Designing an antibody Fv against a putative Se/S carrier protein-like domain

The target is a putative Se/S carrier protein-like domain-containing protein from Syntrophomonadaceae.

Target sequence: MSNLIKAEKYALFTFNTTSHALKAEKVLKALGAEFLIVPTLREISSSCGLSVKLSWENIEKYYNDLLENKVPVEGVFRVEKEGKKNNITKIEMA

Starting Fv, numbered sequentially along each chain: VH: EVQLVQSGPEVKKPGASIKVSCRASGYTFTSSSITWVRQAPGQGLEWMGWINPRSGSTNSAQKFQGRVTMTTDTSTSTAYMEVRSLRSDDTAVYYCARGPKPGDPSDNKVYWGQGTLVTVSS VL: DIVMTQSPLSLPVTLGQPASISCRSSRGFDDDDGDTDLNWFQQRPGQSPRRLIHNVSKRDSGVPDRFSGSGSRTDFTLKISRVEAEDVGVYYCMQKEVLTATFGQGTKVEIK

Folding the sequences together gives this model.
Amino acid sequence: MSNLIKAEKYALFTFNTTSHALKAEKVLKALGAEFLIVPTLREISSSCGLSVKLSWENIEKYYNDLLENKVPVEGVFRVEKEGKKNNITKIEMA
Amino acid sequence: EVQLVQSGPEVKKPGASIKVSCRASGYTFTSSSITWVRQAPGQGLEWMGWINPRSGSTNSAQKFQGRVTMTTDTSTSTAYMEVRSLRSDDTAVYYCARGPKPGDPSDNKVYWGQGTLVTVSS
Amino acid sequence: DIVMTQSPLSLPVTLGQPASISCRSSRGFDDDDGDTDLNWFQQRPGQSPRRLIHNVSKRDSGVPDRFSGSGSRTDFTLKISRVEAEDVGVYYCMQKEVLTATFGQGTKVEIK
């Protein structure tokens, strides 16, 4: 948890609605996942102001668990802090 | 055609463990989750747990937490469910089932294995 | 956790007549989108279970249209408009919420 809070390399899942973000939170908590609910980065255009923050190695695992549990994810992003700005890459999930 | 074929019936003594297998065919094994359900003789259905073969994530009913382990082997398209520290009231038919394929309206069916009778007696 | 209570537990019926099975949950279980994951299963004697209805009222492919589901929040019903001999068996409701599911106790349908 504390490592994720200060992480300079992390992933974000974005959502179309607040309901989807809340459903994601419930699923991930039930799985015992390490994640944070954070405000969506200003650099990312999203329909919902809430995002799931998690480590890069967990992207595929939890994306698929959300899909299996009827939680649509709007976008998946890798974020790397470079000095005072974020380097953001959108990931296309299979 | 989607098929789930389970291992044969077994007789166990109290305190032993049982590992039931469920071999899947006719679909991409990692595209749908596997659910385990049991039914004691003359009784109703009891949900045991769920496993996502793609992620390896599991969840089980609180009653079984600590005694049940669900796993998969994607190379053989086989799901496994193990119950440890068996008691006589674990005597049941154990079923595996494949849920609907997520996001695919053309594959919105539930498929069941034939069941595996596990008898626990001294 | 959530308790699913079916009534009646035993339902003797006359061929060609309607049958109605009630399922009540101890609380609501709608997801955050307002969807209700309430399912009905049939288990004929000596067979594996078969899903008939999902999402309260949606009939699975290949299920005869004499089967229908209805209800909301905590009260749900499965109806068979005209019971046929092949409908003998035990019927279960099942709710799913997040990662867990719970069956009702079952309703045994038999011909008088």
């Amino acid at each position: 948890m504390s490592n994720l809070i200060k992480a300079e390399k992390y992933a974000l899942f974005t959502f179309n609605t607040t309901s989807h973000a809340l459903k994601a939170e419930k699923v991930l908590k039930a799985l015992g996942a390490e994640f944070l609910i954070v405000p969506t980065l200003r650099e990312i255009s999203s329909s919902c102001g809430l995002s799931v923050k998690l480590s890069w190695e967990n992207i595929e695992k939890y994306y698929n668990d959300l899909l299996e549990n009827k939680v649509p994810v709007e976008g998946v992003f890798r974020v790397e802090k470079e000095g005072k700005k974020n380097n953001i890459t959108k990931i296309e999930m299979a | 055609e989607v098929q789930l074929v389970q291992s044969g019936p077994e007789v166990k003594k109290p305190g032993a463990s049982i590992k039931v297998s469920c071999r899947a065919s006719g679909y991409t094994f990692t595209s749908s989750s596997i659910t385990w359900v049991r039914q004691a003789p003359g009784q109703g259905l009891e949900w045991m747990g769920w496993i996502n073969p793609r992620s390896g994530s599991t969840n089980s009913a609180q009653k079984f937490q600590g005694r049940v382990t669900m796993t998969t082997d994607t190379s053989t398209s086989t799901a496994y469910m193990e119950v440890r520290s068996l008691r006589s009231d674990d005597t049941a038919v154990y079923y595996c089932a494949r849920g609907p394929k997520p996001g695919d309206p053309s594959d919105n069916k539930v498929y069941w294995g034939q069941g595996t009778l596990v008898t626990v007696s001294s | 956790d959530i308790v699913m209570t079916q009534s009646p537990l035993s339902l003797p019926v006359t061929l060609g007549q309607p049958a109605s099975i009630s399922c009540r949950s101890s609380r609501g279980f709608d997801d955050d989108d307002g969807d209700t994951d309430l399912n009905w299963f049939q288990q004929r004697p000596g067979q594996s279970p078969r899903r008939l209805i999902h999402n309260v009222s949606k009939r699975d492919s290949g299920v005869p249209d004499r089967f229908s589901g209805s209800g909301s929040r905590t009260d749900f019903t499965l109806k068979i408009s005209r019971v046929e001999a092949e409908d003998v068996g035990v019927y279960y409701c099942m709710q799913k919420e997040v990662l867990t599911a719970t069956f009702g106790q079952g309703t045994k349908v038999e011909i008088k």

All structures and binding changes here are computed predictions, not measurements.

Step 1. Q: What does heavy N52S + heavy S55T do to the starting design? A: The pair ranks better and becomes the working design. In CDR-H2, heavy N52 hydrogen-bonds to target D65, whereas S52 bonds to target E68. Heavy T55 keeps serine's hydrogen bonds to target K61 and D65 and extends its packing from K61 to N64 and D65, plausibly through its extra methyl group. Nearby, heavy S33 loses a backbone bond to E68. Neither mutation can be credited alone.

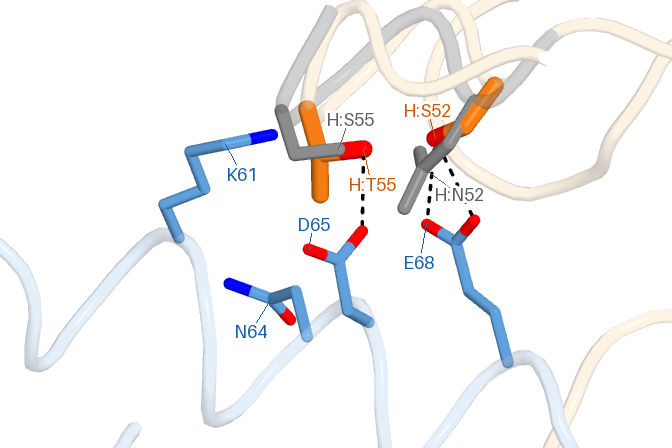
Heavy N52S + S55T beside target K61, N64, D65 and E68, with old side chains gray, new ones orange and target residues blue. In every panel, a dashed line is a polar contact in that particular model; a bond that most other predictions lack is treated as absent in the text.

Step 2. Q: How does light L99Q fare in CDR-L3? A: It scores far below the working design and is dropped. Leucine rests against target A30 and L31, but with glutamine the model cannot place the binder reliably. A polar amide probably suits this nonpolar patch poorly.

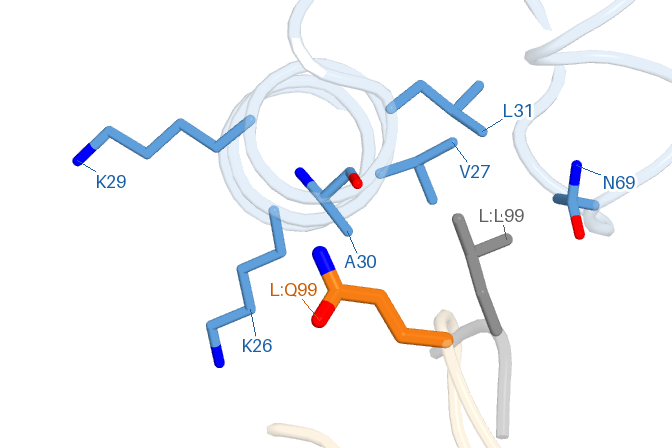
Light L99Q, overlaid on the earlier pose, near target V27, A30, L31 and N69.

Step 3. Q: What happens with heavy S57N in CDR-H2? A: The variant ranks far worse and is set aside. Serine hydrogen-bonds to target K61 and D65 while touching target L31; asparagine yields no trustworthy pose. An amide can also form hydrogen bonds, so size or geometry may be the obstacle.

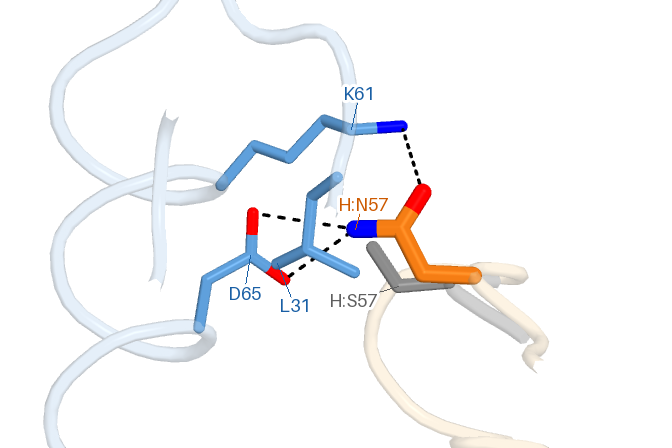
Heavy S57N with target L31, K61 and D65.

Step 4. Q: What is the effect of heavy S33H in CDR-H1? A: It is expected to help and joins the working design. Serine has no lasting target contact by now, while the longer histidine hydrogen-bonds to target E68 and lies against it. Heavy R54 also gains a salt bridge to E68, although light D31 loses one to target K23. Fuller engagement of E68 is the likely benefit.

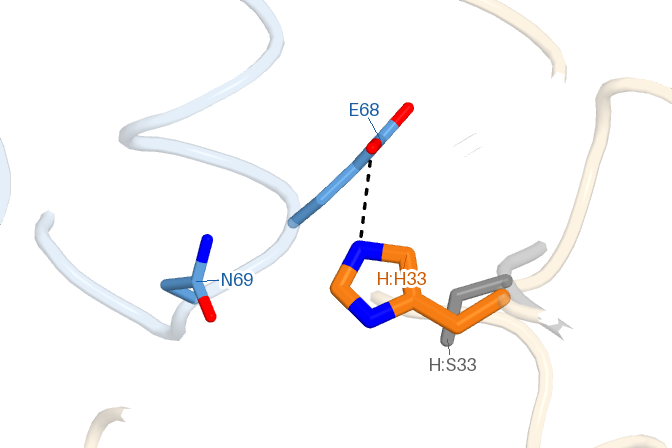
Heavy S33H with target E68 and N69.

Step 5. Q: How does heavy S31T compare, in the same loop? A: It scores level with the working design and is not adopted. Neither serine nor threonine touches the target consistently, so the added methyl seems to have nothing to act on.

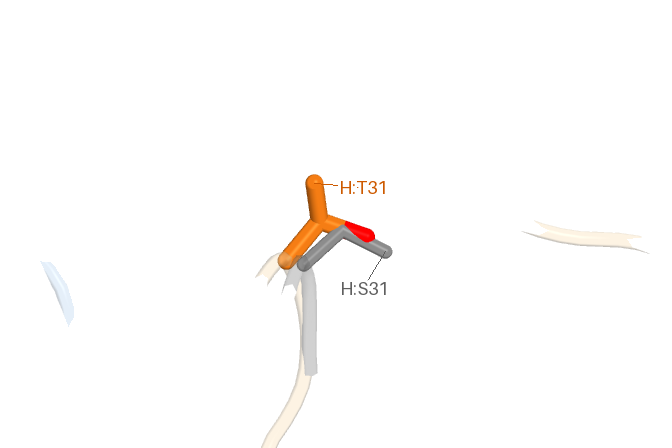
Heavy S31T, with no target residue close enough to draw.

Step 6. Q: What comes of heavy H33R + light L99E? A: Together they rank far worse, and both are discarded. Heavy H33 engages target E68 and light L99 covers target V27, A30 and N69, but the variant has no dependable pose. A charge on the nonpolar patch is a reasonable suspect, given step 2, though the bulkier arginine may also contribute.

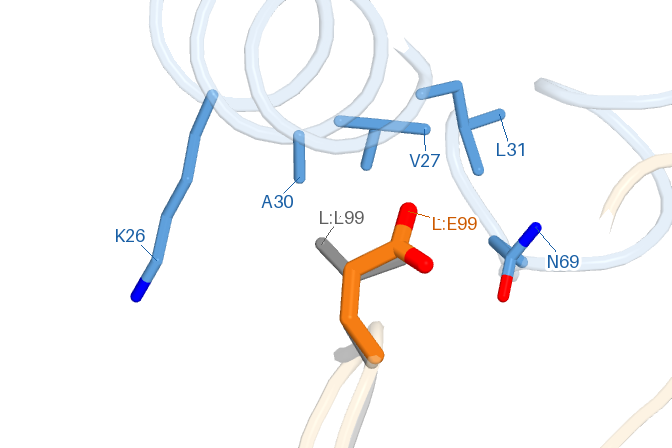
Light L99E, overlaid on the earlier pose, near target V27, A30, L31 and N69.

Step 7. Q: How about light D32Q + light D37T in CDR-L1? A: This pair is expected to hurt and is not kept. Light D32 sits against target S19, whereas Q32 lies against target H20 and K23 and hydrogen-bonds to the backbone of target K70. Light D37 forms a salt bridge with K70, but T37 makes no stable contact. Removing negative charge near these lysines may be the cost, though the mutations cannot be separated.

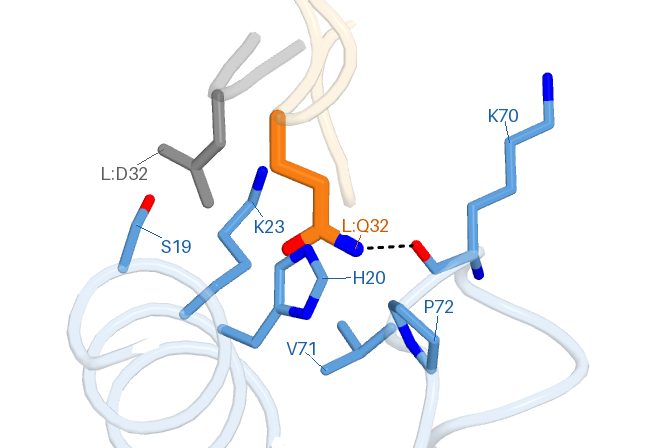
Light D32Q with target S19, H20, K23 and K70.

Step 8. Q: What does heavy S57L do? A: It scores far below the working design, so serine stays. Leucine cannot make serine's side-chain hydrogen bonds at target K61 and D65, and no credible pose emerges. Since asparagine also fares badly, the site appears to need a small side chain, probably with a hydroxyl.

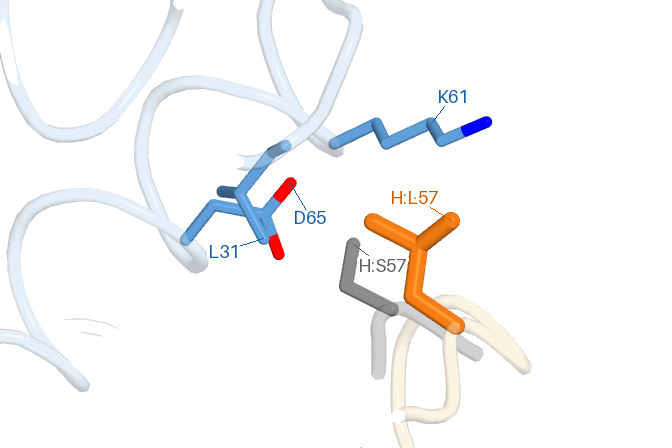
Heavy S57L with target L31, K61 and D65.

Step 9. Q: What follows from heavy N59D in CDR-H2? A: The ranking is essentially unchanged, and N59 remains. Asparagine only grazes target A30, and aspartate holds no regular contact. Elsewhere, light D31 and D32 gain salt bridges to target K23 and K26, while light L99 loses touch with target V27. These shifts bring no net predicted gain, and the position itself looks peripheral.

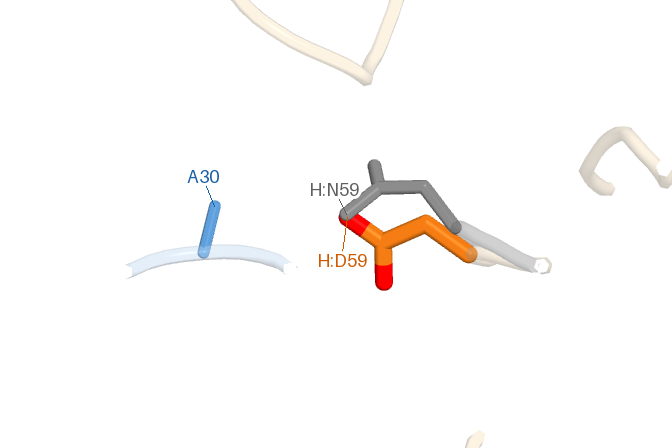
Heavy N59D with target A30.

Step 10. Q: How does light D33L fare in CDR-L1? A: It scores above the working design and is carried forward. Aspartate merely brushes target H20, while leucine settles against target S19, H20 and K23. Light D31 also gains a salt bridge to K23 and light D32 a backbone bond to S19, although heavy S57 and light L99 lose some packing. Leucine probably covers the histidine ring and the lysine's hydrocarbon stem better than a short acid can.

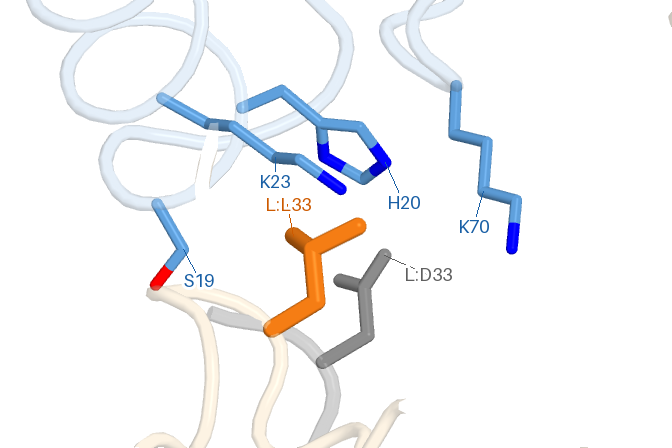
Light D33L with target S19, H20, K23 and K70, the old binder overlaid on the new pose.

Step 11. Q: What happens with heavy R54S in CDR-H2? A: It ranks worse, so arginine is retained. R54 lies along target N64 and forms a salt bridge with target E68, whereas serine offers only a hydrogen bond to E68. That apparently cannot replace arginine's charge and reach.

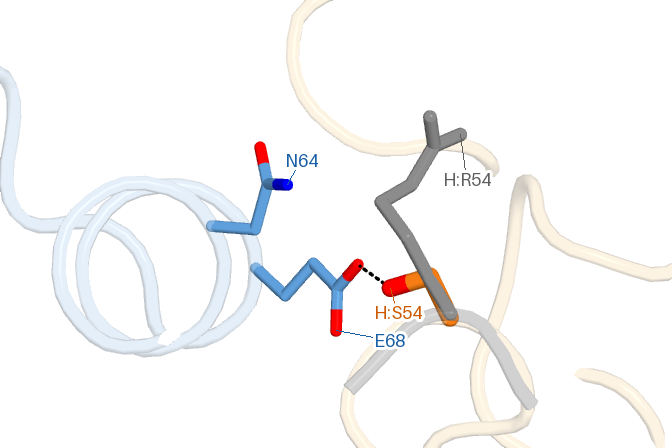
Heavy R54S with target N64 and E68.

Step 12. Q: What is the result of heavy T55D + light L33V? A: The combination falls far below the working design and is dropped. Heavy D55 trades threonine's hydrogen bonds and packing for a salt bridge to target K61, but brings its negative charge close to target D65. Heavy S52 and R54 also lose their bonds to target E68. Light V33 touches the same target residues as leucine, so repulsion at heavy 55 is the likelier cause, though it is not tested alone.

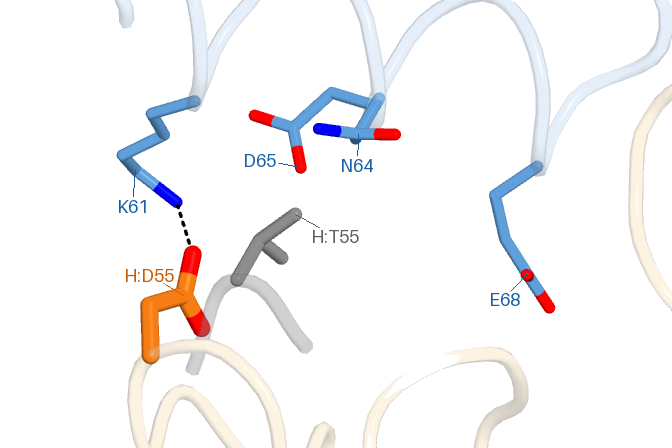
Heavy T55D with target K61, N64, D65 and E68.

Step 13. Q: How does light D32E compare? A: It is expected to make little difference, and D32 stays. Both acids make a backbone hydrogen bond to target S19, pack against target S19, L22, K23 and K26, and form a salt bridge with K26. The site seems to accept either length.

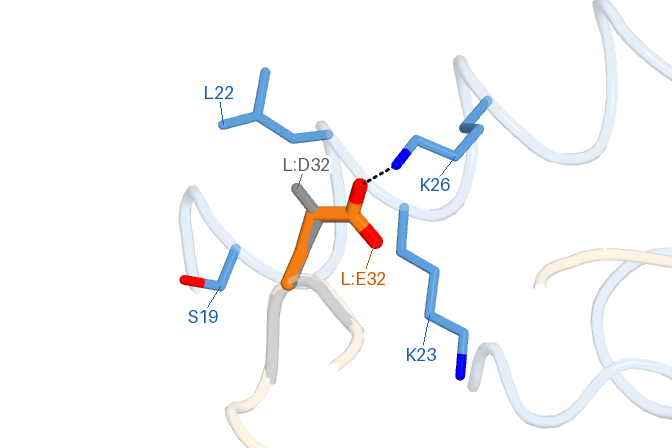
Light D32E with target S19, L22, K23 and K26.

Step 14. Q: What does light L99R do? A: It ranks far worse and is rejected. Leucine nestles against target A30, L31 and N69, while arginine leaves the binder's placement uncertain. Alongside the glutamine and glutamate variants, this suggests that the patch disfavors polar groups, whatever their charge.

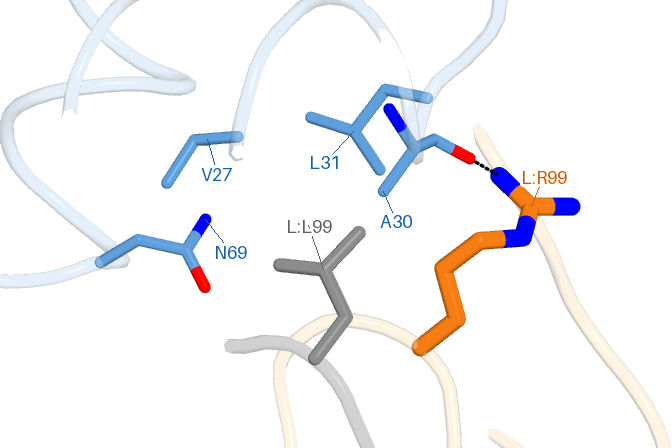
Light L99R with target V27, A30, L31 and N69.

Step 15. Q: What is the effect of heavy T55L? A: It is expected to hurt badly, so threonine is kept. Leucine packs against target N64, D65 and E68 but loses threonine's hydrogen bonds to target K61 and D65. The salt bridge from heavy R54 to E68 disappears too. Nonpolar bulk seems a poor substitute for a compact hydroxyl side chain here.

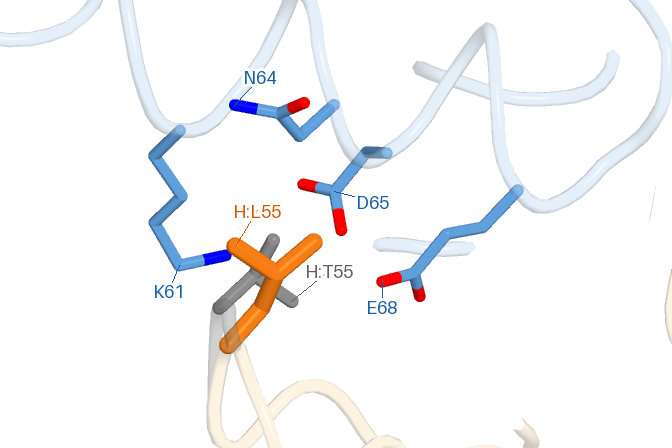
Heavy T55L with target K61, N64, D65 and E68.

Step 16. Q: What comes of light V98L + light L99M in CDR-L3? A: The pair scores about even with the working design and is not taken up. Light V98 touches target V27, and L98 adds target K26. Light M99 keeps leucine's contacts with target L31 and N69 but exchanges A30 for V27. Both replacements are hydrophobic, which may explain why they are tolerated.

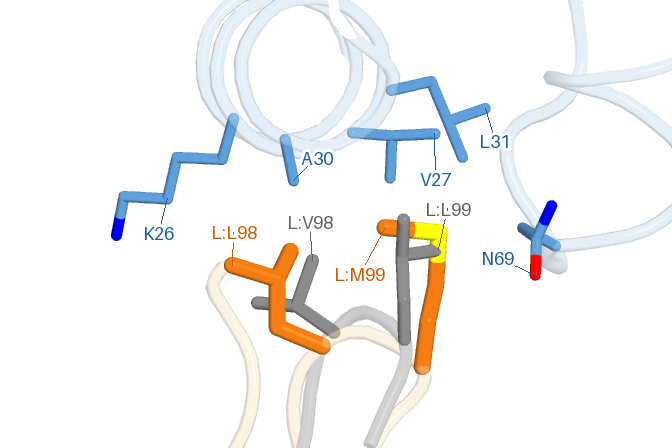
Light V98L + L99M with target K26, V27, A30, L31 and N69.

Step 17. Q: How does light L33I fare? A: It ranks about the same, and leucine remains. Both side chains lie against target S19, H20 and K23, suggesting that nonpolar coverage matters more than where the chain branches.

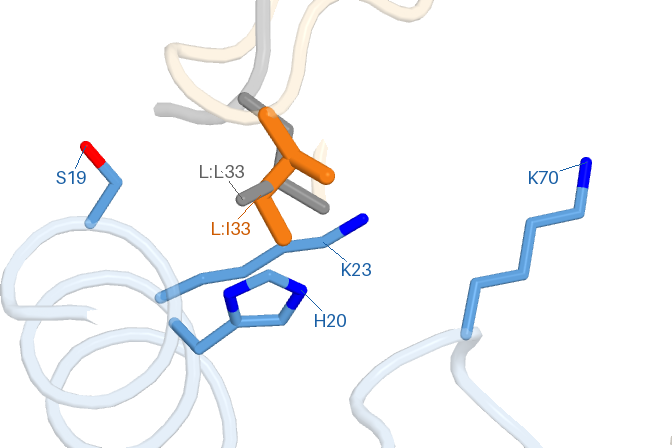
Light L33I with target S19, H20, K23 and K70.

The best design overall is the one reached in step 10, carrying heavy S33H + heavy N52S + heavy S55T + light D33L. It ranks far better than the start, and its interface is predicted with confidence.

Final sequences: VH: EVQLVQSGPEVKKPGASIKVSCRASGYTFTSSHITWVRQAPGQGLEWMGWISPRTGSTNSAQKFQGRVTMTTDTSTSTAYMEVRSLRSDDTAVYYCARGPKPGDPSDNKVYWGQGTLVTVSS VL: DIVMTQSPLSLPVTLGQPASISCRSSRGFDDDLGDTDLNWFQQRPGQSPRRLIHNVSKRDSGVPDRFSGSGSRTDFTLKISRVEAEDVGVYYCMQKEVLTATFGQGTKVEIK

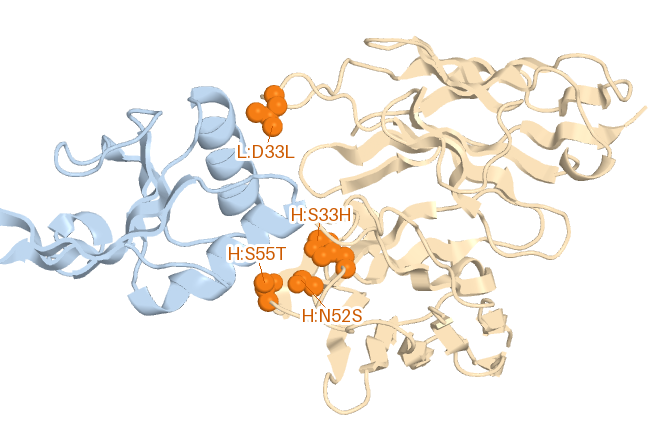
The whole final complex, with the target pale blue, the binder pale orange and side chains that differ from the start shown as orange spheres.

What does this target want from a binder? Along the helix bearing target K61, N64, D65 and E68, the predictions favor well-fitted polar groups. Heavy H33, S52 and R54 converge on E68, with arginine preferred to serine at 54. Heavy T55 and S57 supply compact hydroxyl side chains at K61 and D65. Avoid leucine at either position, asparagine at 57 and probably an acid at 55.

At target V27, A30 and L31, the predictions favor hydrophobic side chains: light V98 and L99, or leucine and methionine as a pair, with heavy W50 alongside. Avoid polar or charged residues at light 99.

Around target S19, H20 and K23, they favor leucine or isoleucine at light 33. The flanking acids appear worth keeping: light D31 for target K23, D32 or E32 for K26, and D37 for K70. The conservative changes tried at heavy 31 and 59, away from the main contacts, offer no predicted gain.